# Ranking nanobody variants against ribosomal protein bL21

The target is large ribosomal subunit protein bL21 from Wolbachia pipientis subsp. Culex pipiens.

Target sequence: MFAVIETGGKQYLVKKGSIIKVERLQAEEKEEVEINKVICVSNNGLSCSSNAVVKAEVLEQCRDKKIIIFKKKRRKNYRRKNGHRQYITVLRINEISLQK

Starting nanobody, numbered sequentially along the chain: EVQLVESGGGLVQPGGSLRLSCAASGFSDSDSRLIGWVRRAPGKGEELVAYILTRSGSTWYADSVKGRFTISADISKNTAYLQMNSLRVEDTAVYYCARDSGDSPYILEFAYWGQGTLVTVSS

Predicted structure:
């Protein structure tokens, strides 16, 4: 069974056991979170109109590596912009449940 | 070039122990954060056995091995280990070490695989 979930403005194709890096969630490590924004589910055929809930466990709350952005012209007057690091939450997908 | 080399497999009696090693080479940085062991028994599909997240030390074990197997990593040696205690006949399989590439911005999945080491548990 696969699901397409959305969190932090990004979509993720997941199955039970998937480990994903999402934008920071307000949760503690080892906490289970629910992801209710489920776009599609594939169980015995693709369904994009199903109600589903994805349960995930928080494995890490951390910063990802710096994203390197190469631009030929740089802004010279750049306020409070240091190297752009993203705070991420690492999740393990524990369950994909279809609601009746 | 990225390579993973497993070692430590062999023939062992039920109740015995083995320690598998997975030496990695060719990684140019430390962006990889997922190391795991996957096994394939003869005529069966792949079973994820255990993994470790190298930055946090978080571990996971399949229910079939929990309490008997311990995964660890020595980051300075770029080596992961699987300590297998209280081995059973059903643990007989080829064991593959696997690591993520660190290239994906949004998913941790195994991208690099070793060639496997055979573990046989029989009397």
């Amino acid at each position: 069974m696969f699901a397409v979930i959305e969190t932090g403005g990004k979509q993720y194709l997941v199955k039970k056991g998937s480990i994903i890096k999402v934008e920071r969630l307000q949760a503690e490590e080892k906490e289970e979170v629910e992801i209710n924004k489920v776009i599609c589910v594939s169980n015995n055929g693709l369904s994009c109109s199903s109600n589903a809930v994805v349960k995930a466990e928080v494995l890490e709350q951390c910063r990802d590596k710096k994203i390197i952005i190469f631009k030929k012209k740089r802004r010279k007057n750049y306020r409070r912009k240091n190297g752009h690091r993203q705070y991420i939450t690492v999740l393990r997908i524990n369950e994909i449940s279809l609601q009746k | 070039e990225v390579q993973l080399v497993e070692s430590g497999g062999g023939l062992v009696q039920p109740g015995g122990s083995l320690r598998l090693s997975c030496a990695a080479s060719g990684f140019s940085d430390s962006d990889s954060r997922l190391i795991g062991w996957v096994r394939r028994a003869p005529g069966k599909g792949e079973e994820l056995v255990a993994y470790i997240l190298t930055r946090s030390g978080s571990t996971w074990y399949a229910d079939s091995v929990k309490g008997r197997f311990t995964i660890s990593a020595d980051i300075s040696k770029n080596t992961a280990y699987l300590q297998m205690n209280s081995l059973r006949v059903e643990d007989t399989a080829v064991y593959y070490c696997a690591r993520d590439s660190g290239d994906s911005p949004y998913i941790l999945e195994f991208a690099y695989w070793g060639q496997g080491t055979l573990v046989t548990v029989s009397s």

All structures and binding outcomes here are computed, not measured.

1. The p.Asp29Phe/p.Glu109Asp mutant far outperforms the starting design in predicted binding and becomes the parent, the design that subsequent replacements build on. The start has no reliable placement on the target, whereas this mutant does. Yet neither binder Phe29 in CDR1 nor Asp109 in CDR3 keeps a steady contact with the target, so their contacts do not explain the gain. An effect on loop shape is possible, and neither replacement can take the credit alone.

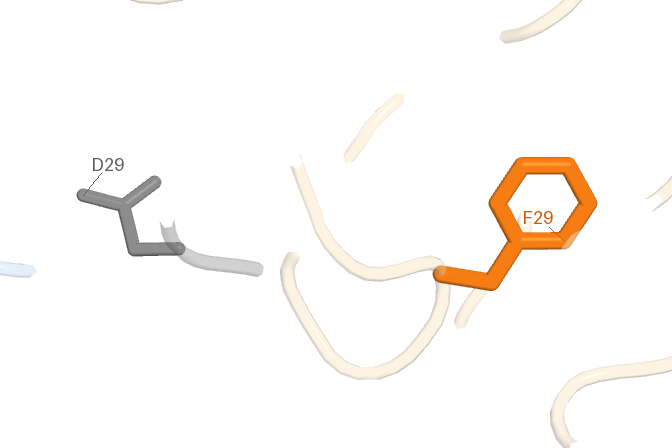
The p.Asp29Phe site, with the old binder laid onto the new pose, shows the old side chain in gray and the new in orange; target residues, blue in close-ups, are too distant to appear here. Dashes in these pictures mark polar contacts in a single prediction; only those that persist from model to model count as bonds in the text.

2. For p.Leu34Ile/p.Leu108Phe, the predicted verdict on binding is much worse than for the parent. In the parent, binder Leu108 rests against target Ile19, and binder Leu34 just grazes it. The mutant has no dependable bound arrangement. Both new side chains are still hydrophobic, which suggests that shape matters around Ile19 as well as greasiness.

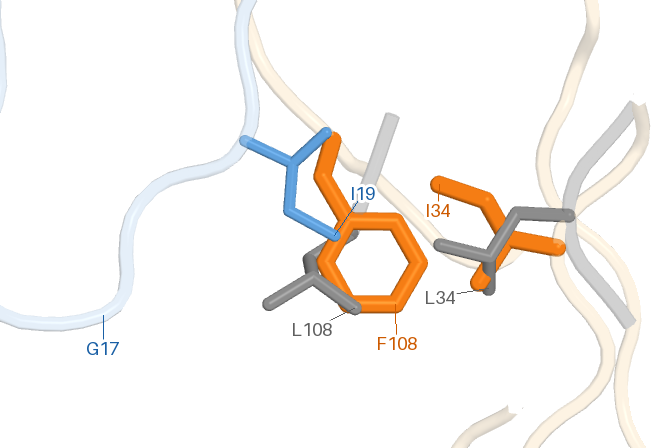
The p.Leu34Ile/p.Leu108Phe replacements are shown with target Gly17 and Ile19.

3. Given p.Ser32His/p.Leu53Val, the mutant is expected to fall far short of the parent in binding. Binder Ser32 normally hydrogen bonds to target Glu60 and, through its backbone, to target Lys21, while binder Leu53 leans on target Leu59. The mutant cannot be placed with confidence. Histidine may crowd a small polar site, or the shorter valine may fail to reach its partner.

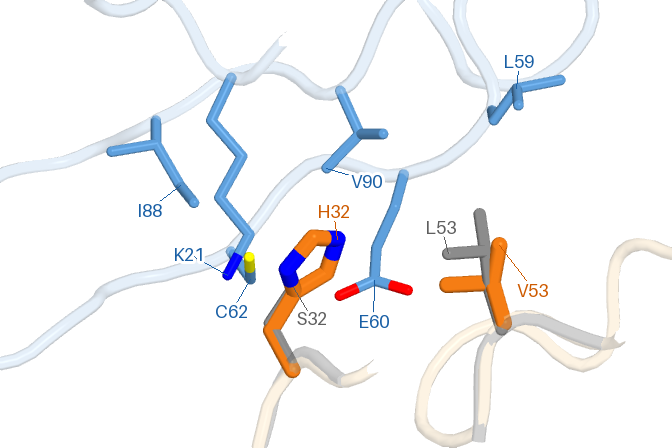
The p.Ser32His/p.Leu53Val mutant is laid onto the parent's pose near target Lys21, Leu59 and Glu60.

4. Modelled binding by the p.Pro105Asp mutant trails the parent's by a wide margin. Like the proline, binder Asp105 touches target Tyr12 and pairs its backbone with that of target Lys21. It even adds a salt bridge to target Lys10. Elsewhere, binder Ser32 gains contact with target Cys62 but loses its backbone hydrogen bond to Lys21. Proline's rigidity may be worth more to CDR3 than the new charge pair.

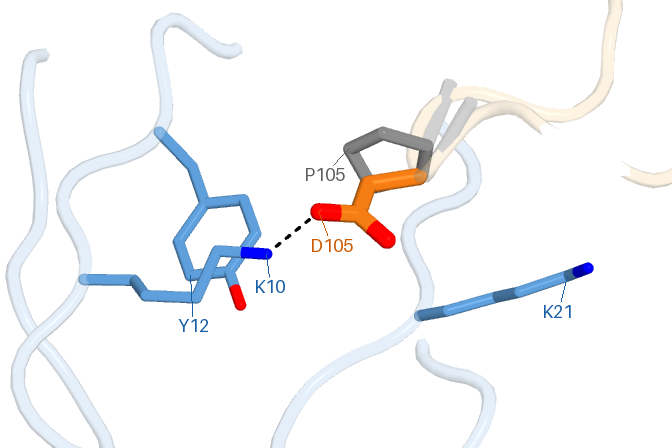
The p.Pro105Asp replacement appears beside target Lys10, Tyr12 and Lys21.

5. Once p.Arg55Gly is introduced, the nanobody is predicted to be a far weaker binder than the parent. Binder Arg55 in CDR2 lies against target Glu60 and Cys62, and with glycine no convincing complex emerges. Glycine removes both the packing surface and a positive charge near an acidic residue, and it may also loosen the loop.

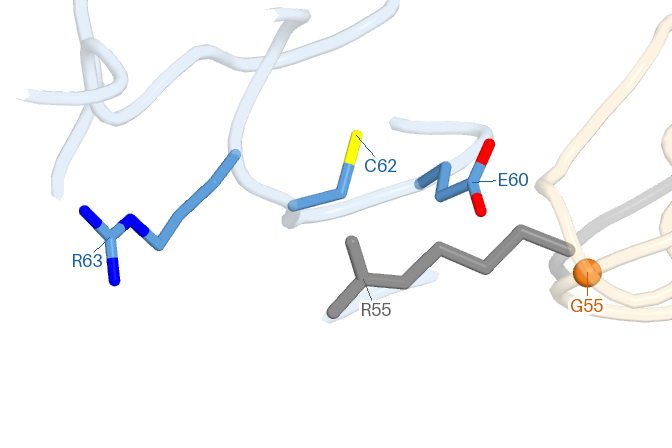
The p.Arg55Gly replacement is drawn with target Glu60, Cys62 and Arg63.

6. The computed effect of p.Ser56Ile/p.Tyr106Thr on binding, judged against the parent, is a large reduction. Binder Ser56 hydrogen bonds to the backbone of target Leu59 and uses both side chain and backbone to bond with target Glu60. Binder Tyr106 hydrogen bonds to the backbone of target Leu13 and sits against target Ile20. The mutant has no settled position. Isoleucine lacks serine's hydroxyl and threonine lacks tyrosine's reach, so either could be responsible.

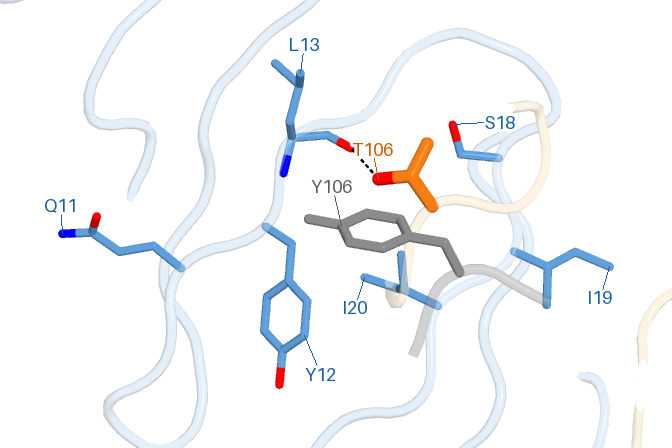
The p.Tyr106Thr replacement is shown among target residues including Tyr12, Leu13 and Ile20.

7. The p.Arg55Tyr/p.Leu108Ile mutant greatly underperforms the parent in predicted binding. The parent sets its Arg55 against target Glu60 and Cys62 and its Leu108 against target Ile19, but the mutant's placement is uncertain. A neutral ring may be a poor substitute for a flexible, positive side chain, and isoleucine branches closer to the backbone than leucine does. The two effects cannot be separated here.

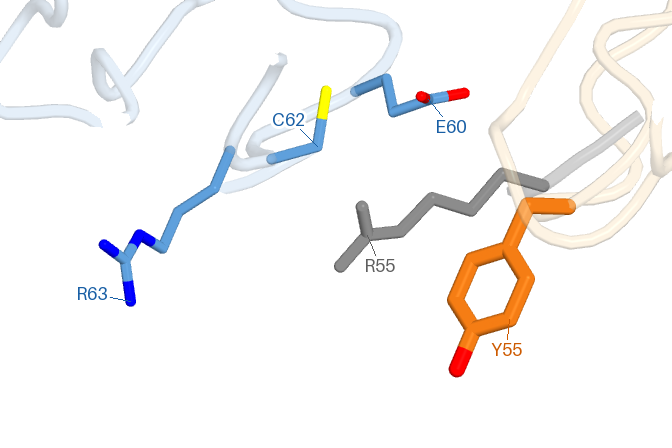
The p.Arg55Tyr replacement is overlaid on the parent's pose beside target Glu60, Cys62 and Arg63.

8. For p.Leu53Phe/p.Thr59Glu, the modelled verdict is much poorer binding than the parent's. Binder Phe53 keeps leucine's contact with target Leu59 and adds target Glu60 and Val90, while binder Glu59 gives up threonine's glancing touch on target Arg92. Binder Gly102 gains a backbone hydrogen bond to target Lys21, and binder Ile107 reaches Val90. However, binder Ser32 loses its bond to Lys21, and binder Arg55 leaves target Cys62. The ring may win its contacts by disturbing its neighbors, though the glutamate could also be at fault.

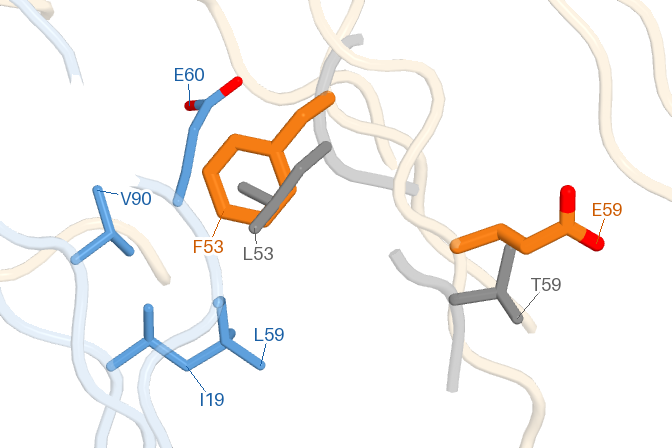
The p.Leu53Phe/p.Thr59Glu replacements appear with target Ile19, Leu59, Glu60 and Val90.

9. With p.Ser32Lys/p.Ser56Arg, the mutant is expected to bind far less well than the parent. Both binder serines hydrogen bond to target Glu60, and without them no reliable complex forms in the model. Positive charges look attractive next to a glutamate, but these long side chains probably cannot reproduce the close-range bonds of a serine.

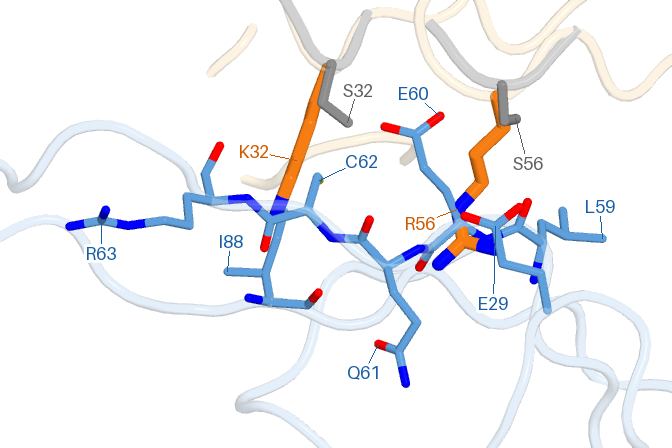
The p.Ser32Lys/p.Ser56Arg mutant is laid onto the parent's pose near target Glu29, Leu59, Glu60 and Cys62.

10. Predicted binding by the p.Leu34Trp/p.Ile107Leu mutant lags far behind the parent's. Binder Leu34 only brushes target Ile19, whereas binder Ile107 pairs backbones with it and nestles against both it and target Lys21. The mutant finds no clear position on the target. Tryptophan is much the bigger change in size, but this pair alone cannot show which replacement does the harm.

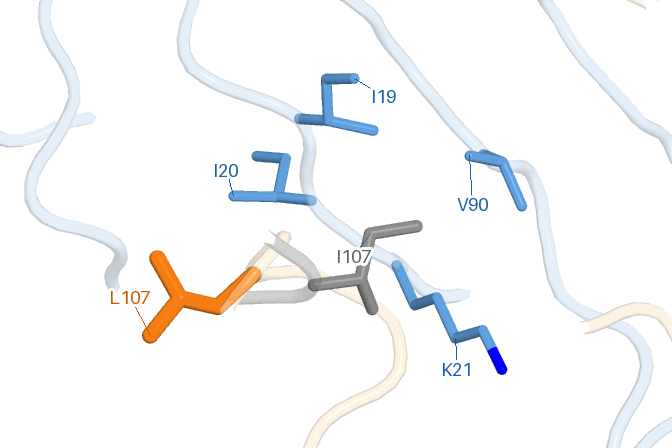
The p.Ile107Leu replacement is overlaid on the parent's pose with target Ile19, Ile20, Lys21 and Val90.

11. With p.Tyr106Trp in place, the nanobody becomes a much weaker predicted binder than the parent. The binder's tyrosine offers a ring to target Ile20 and a hydroxyl to the backbone of target Leu13, while the tryptophan mutant has no trustworthy placement. Aromatic character is apparently not enough, perhaps because tryptophan is bulkier and presents its hydrogen bond donor in a different place.

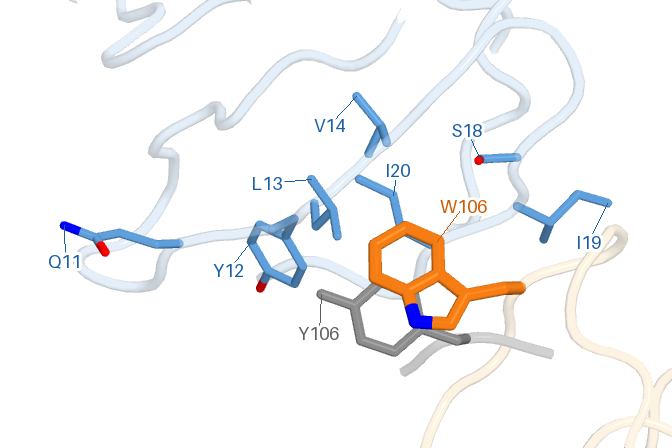
The p.Tyr106Trp replacement is drawn among target residues including Leu13, Val14 and Ile20.

12. Relative to the parent, p.Leu108Tyr causes a steep drop in computed binding. Binder Leu108 makes a hydrophobic contact with target Ile19, and with tyrosine the bound arrangement becomes uncertain. A flat ring with a polar tip may fit this spot less well than a compact aliphatic side chain.

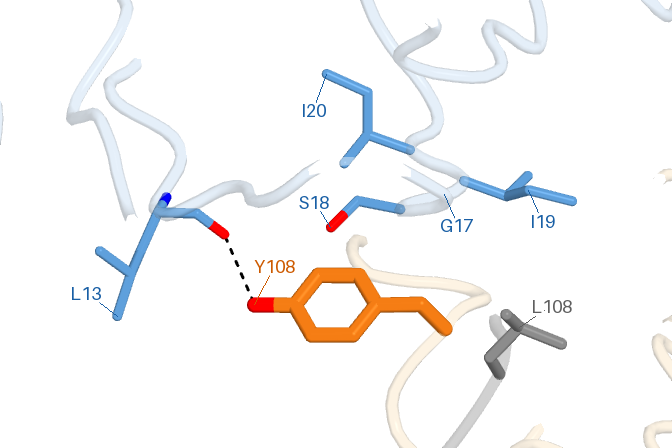
The p.Leu108Tyr replacement is shown near target Leu13, Gly17 and Ile19.

13. The p.Tyr106Asp mutant performs far below the parent in modelled binding. It has no dependable pose to compare with the tyrosine's contacts at target Leu13 and Ile20. Aspartate is short and charged, so it probably can neither span the distance to the Leu13 backbone nor cover the hydrophobic Ile20.

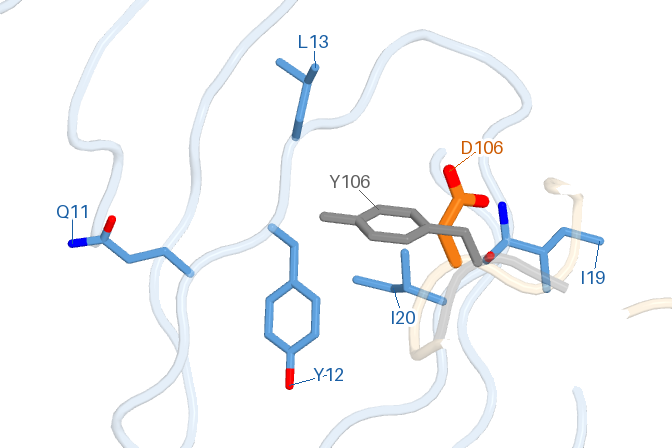
The p.Tyr106Asp replacement appears with target Gln11, Tyr12, Leu13, Ile19 and Ile20.

14. For p.Ile107Leu, the predicted verdict is improved binding, and this mutant becomes the parent. Binder Leu107 keeps the same backbone hydrogen bond with target Ile19 and the same packing against target Ile19 and Lys21. The contacts therefore do not explain the gain, although moving the branch point outward may ease the fit. The result also points to Trp34, alone or in combination, as the problem in mutant 10.

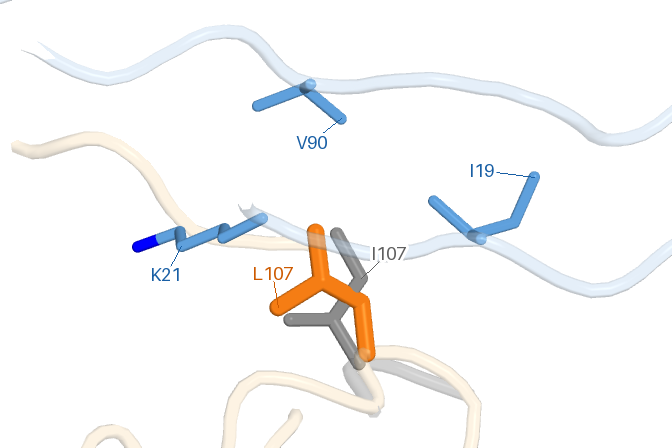
The p.Ile107Leu replacement is drawn beside target Ile19, Lys21 and Val90.

15. Given p.Tyr51Trp/p.Leu107Asp, binding is expected to fall far short of the new parent's. Binder Tyr51 and Leu107 both press against target Ile19, and the mutant cannot be positioned reliably. Aspartate puts a charge against that hydrophobic side chain, a cost that nearby target Lys21 may not repay. The larger tryptophan could also crowd the site.

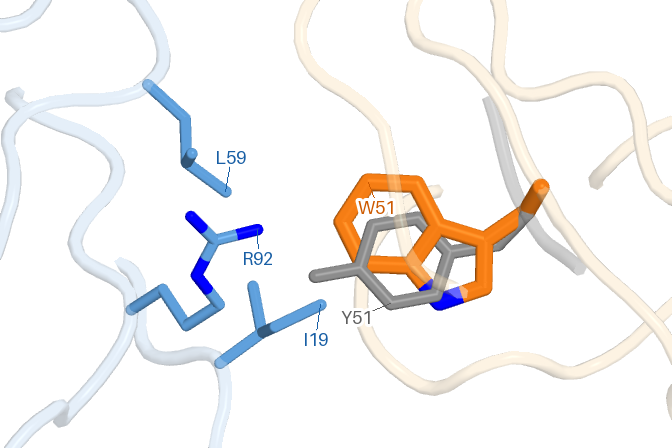
The p.Tyr51Trp replacement is shown with target Ile19, Leu59 and Arg92.

16. Computed binding by the p.Leu108Tyr mutant, now built on the Leu107 parent, trails that parent's by a long way. This time the complex holds together, and binder Tyr108 touches target Ile19 as leucine does. Binder Ser58 gains a hydrogen bond to the backbone of target Leu59, and binder Tyr106 meets target Tyr12, but binder Ser56 loses its backbone bond to target Glu60. Accommodating the ring may force unfavorable adjustments across the interface.

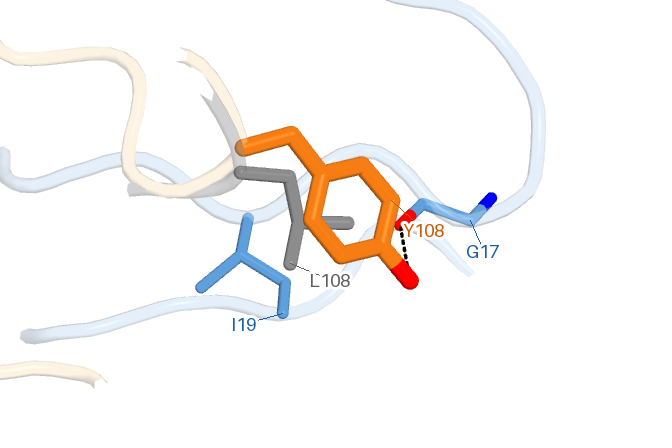
The p.Leu108Tyr replacement appears next to target Gly17 and Ile19.

17. Once p.Ser32Asp/p.Leu53Asp is introduced, the nanobody is modelled as a far weaker binder than the parent. No convincing pose remains. Binder position 32 now carries a negative charge where serine bonds to target Glu60, and binder position 53 carries one where leucine covers target Leu59. Charge repulsion and lost hydrophobic packing are both plausible causes.

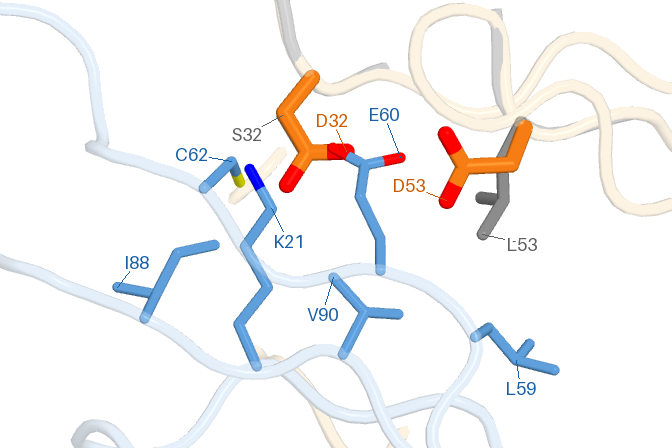
The p.Ser32Asp/p.Leu53Asp mutant is laid onto the parent's pose near target Lys21, Leu59 and Glu60.

18. The predicted effect of p.Ser32Asn, judged against the parent, is a large loss of binding. Binder Ser32 links target Lys21 and Glu60, and although asparagine can also make hydrogen bonds, the mutant has no secure placement. Because this neutral replacement comes alone, it suggests that the site needs serine's small size or precise geometry. That reading also fits the mutants carrying histidine, lysine and aspartate here.

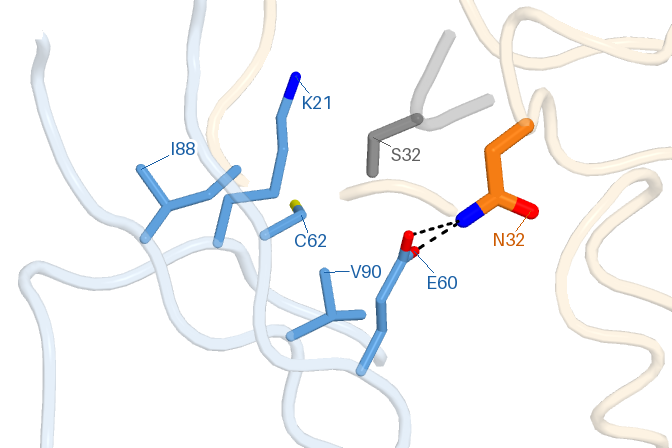
The p.Ser32Asn replacement is drawn with target Lys21, Glu60, Cys62, Ile88 and Val90.

19. The p.Tyr106Gly mutant heavily underperforms the parent in predicted binding. The tyrosine's contacts with target Leu13 and Ile20 disappear, and the nanobody shifts, with its Gly106 pairing backbones with target Lys21. Binder Leu53, Ser104 and Pro105 pick up contacts with target Val90, Asp64 and Lys10, respectively. Meanwhile, binder Arg55 comes off target Glu60, and binder Ser56 loses hydrogen bonds to target Leu59 and Glu60. The tyrosine thus seems to help align the whole interface, including CDR2.

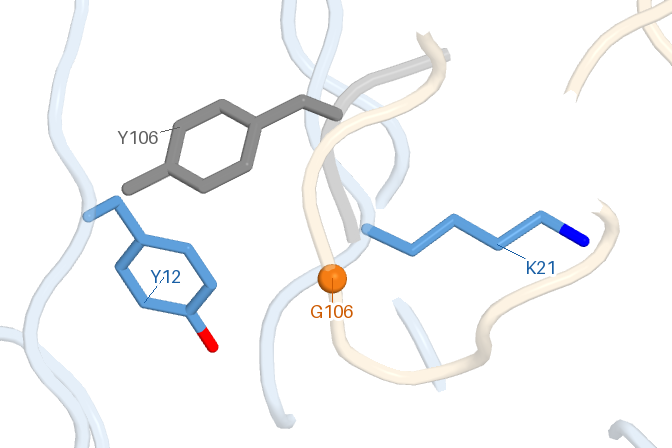
The p.Tyr106Gly site is shown with target Tyr12 and Lys21, with the old binder laid onto the new pose.

The best design overall is mutant 14, which carries p.Asp29Phe/p.Ile107Leu/p.Glu109Asp. It has a confidently modelled interface and is predicted to bind far better than the start.

Its sequence: EVQLVESGGGLVQPGGSLRLSCAASGFSFSDSRLIGWVRRAPGKGEELVAYILTRSGSTWYADSVKGRFTISADISKNTAYLQMNSLRVEDTAVYYCARDSGDSPYLLDFAYWGQGTLVTVSS

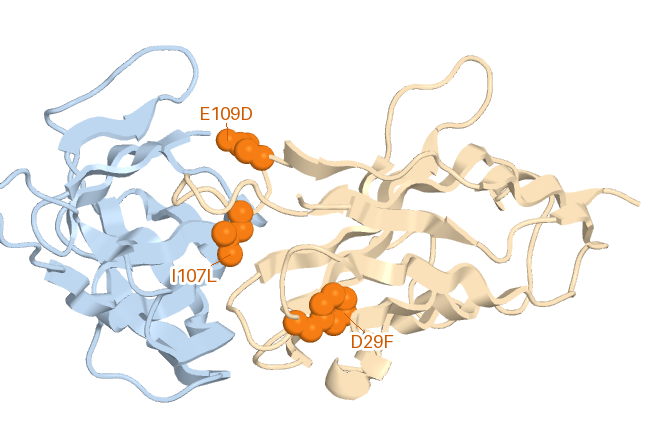
The whole final complex shows the target in pale blue and the binder in pale orange, with side chains that differ from the start as orange spheres.

The predictions favor a binder whose CDR3 runs along the target strand from Ile19 to Lys21, held by backbone hydrogen bonds from binder positions 105 and 107. They prefer proline to aspartate at 105, and leucine to isoleucine at 107. At binder position 106 they favor tyrosine, which both covers target Ile20 and reaches the backbone of target Leu13. Target Ile19 is the hydrophobic center, surrounded by binder Leu34, Tyr51, Leu107 and Leu108.

Around target Leu59, Glu60 and Cys62, the favored binder has small hydrogen bonding serines at 32 and 56, a leucine at 53 and an arginine at 55. Single replacements support Ser32 and Arg55, whereas the preferences at binder positions 34, 51, 53 and 56 rest on paired changes and are less certain. The predictions also favor keeping binder Phe29 and Asp109 together, although neither has a steady target contact.

They argue against larger side chains at binder position 32, aromatic rings at 108, glycine at 55 or 106, and negative charges facing the target's hydrophobic residues. An added salt bridge or extra packing is no guarantee of better predicted binding, especially when existing hydrogen bonds to target Lys21 or Glu60 are lost along the way.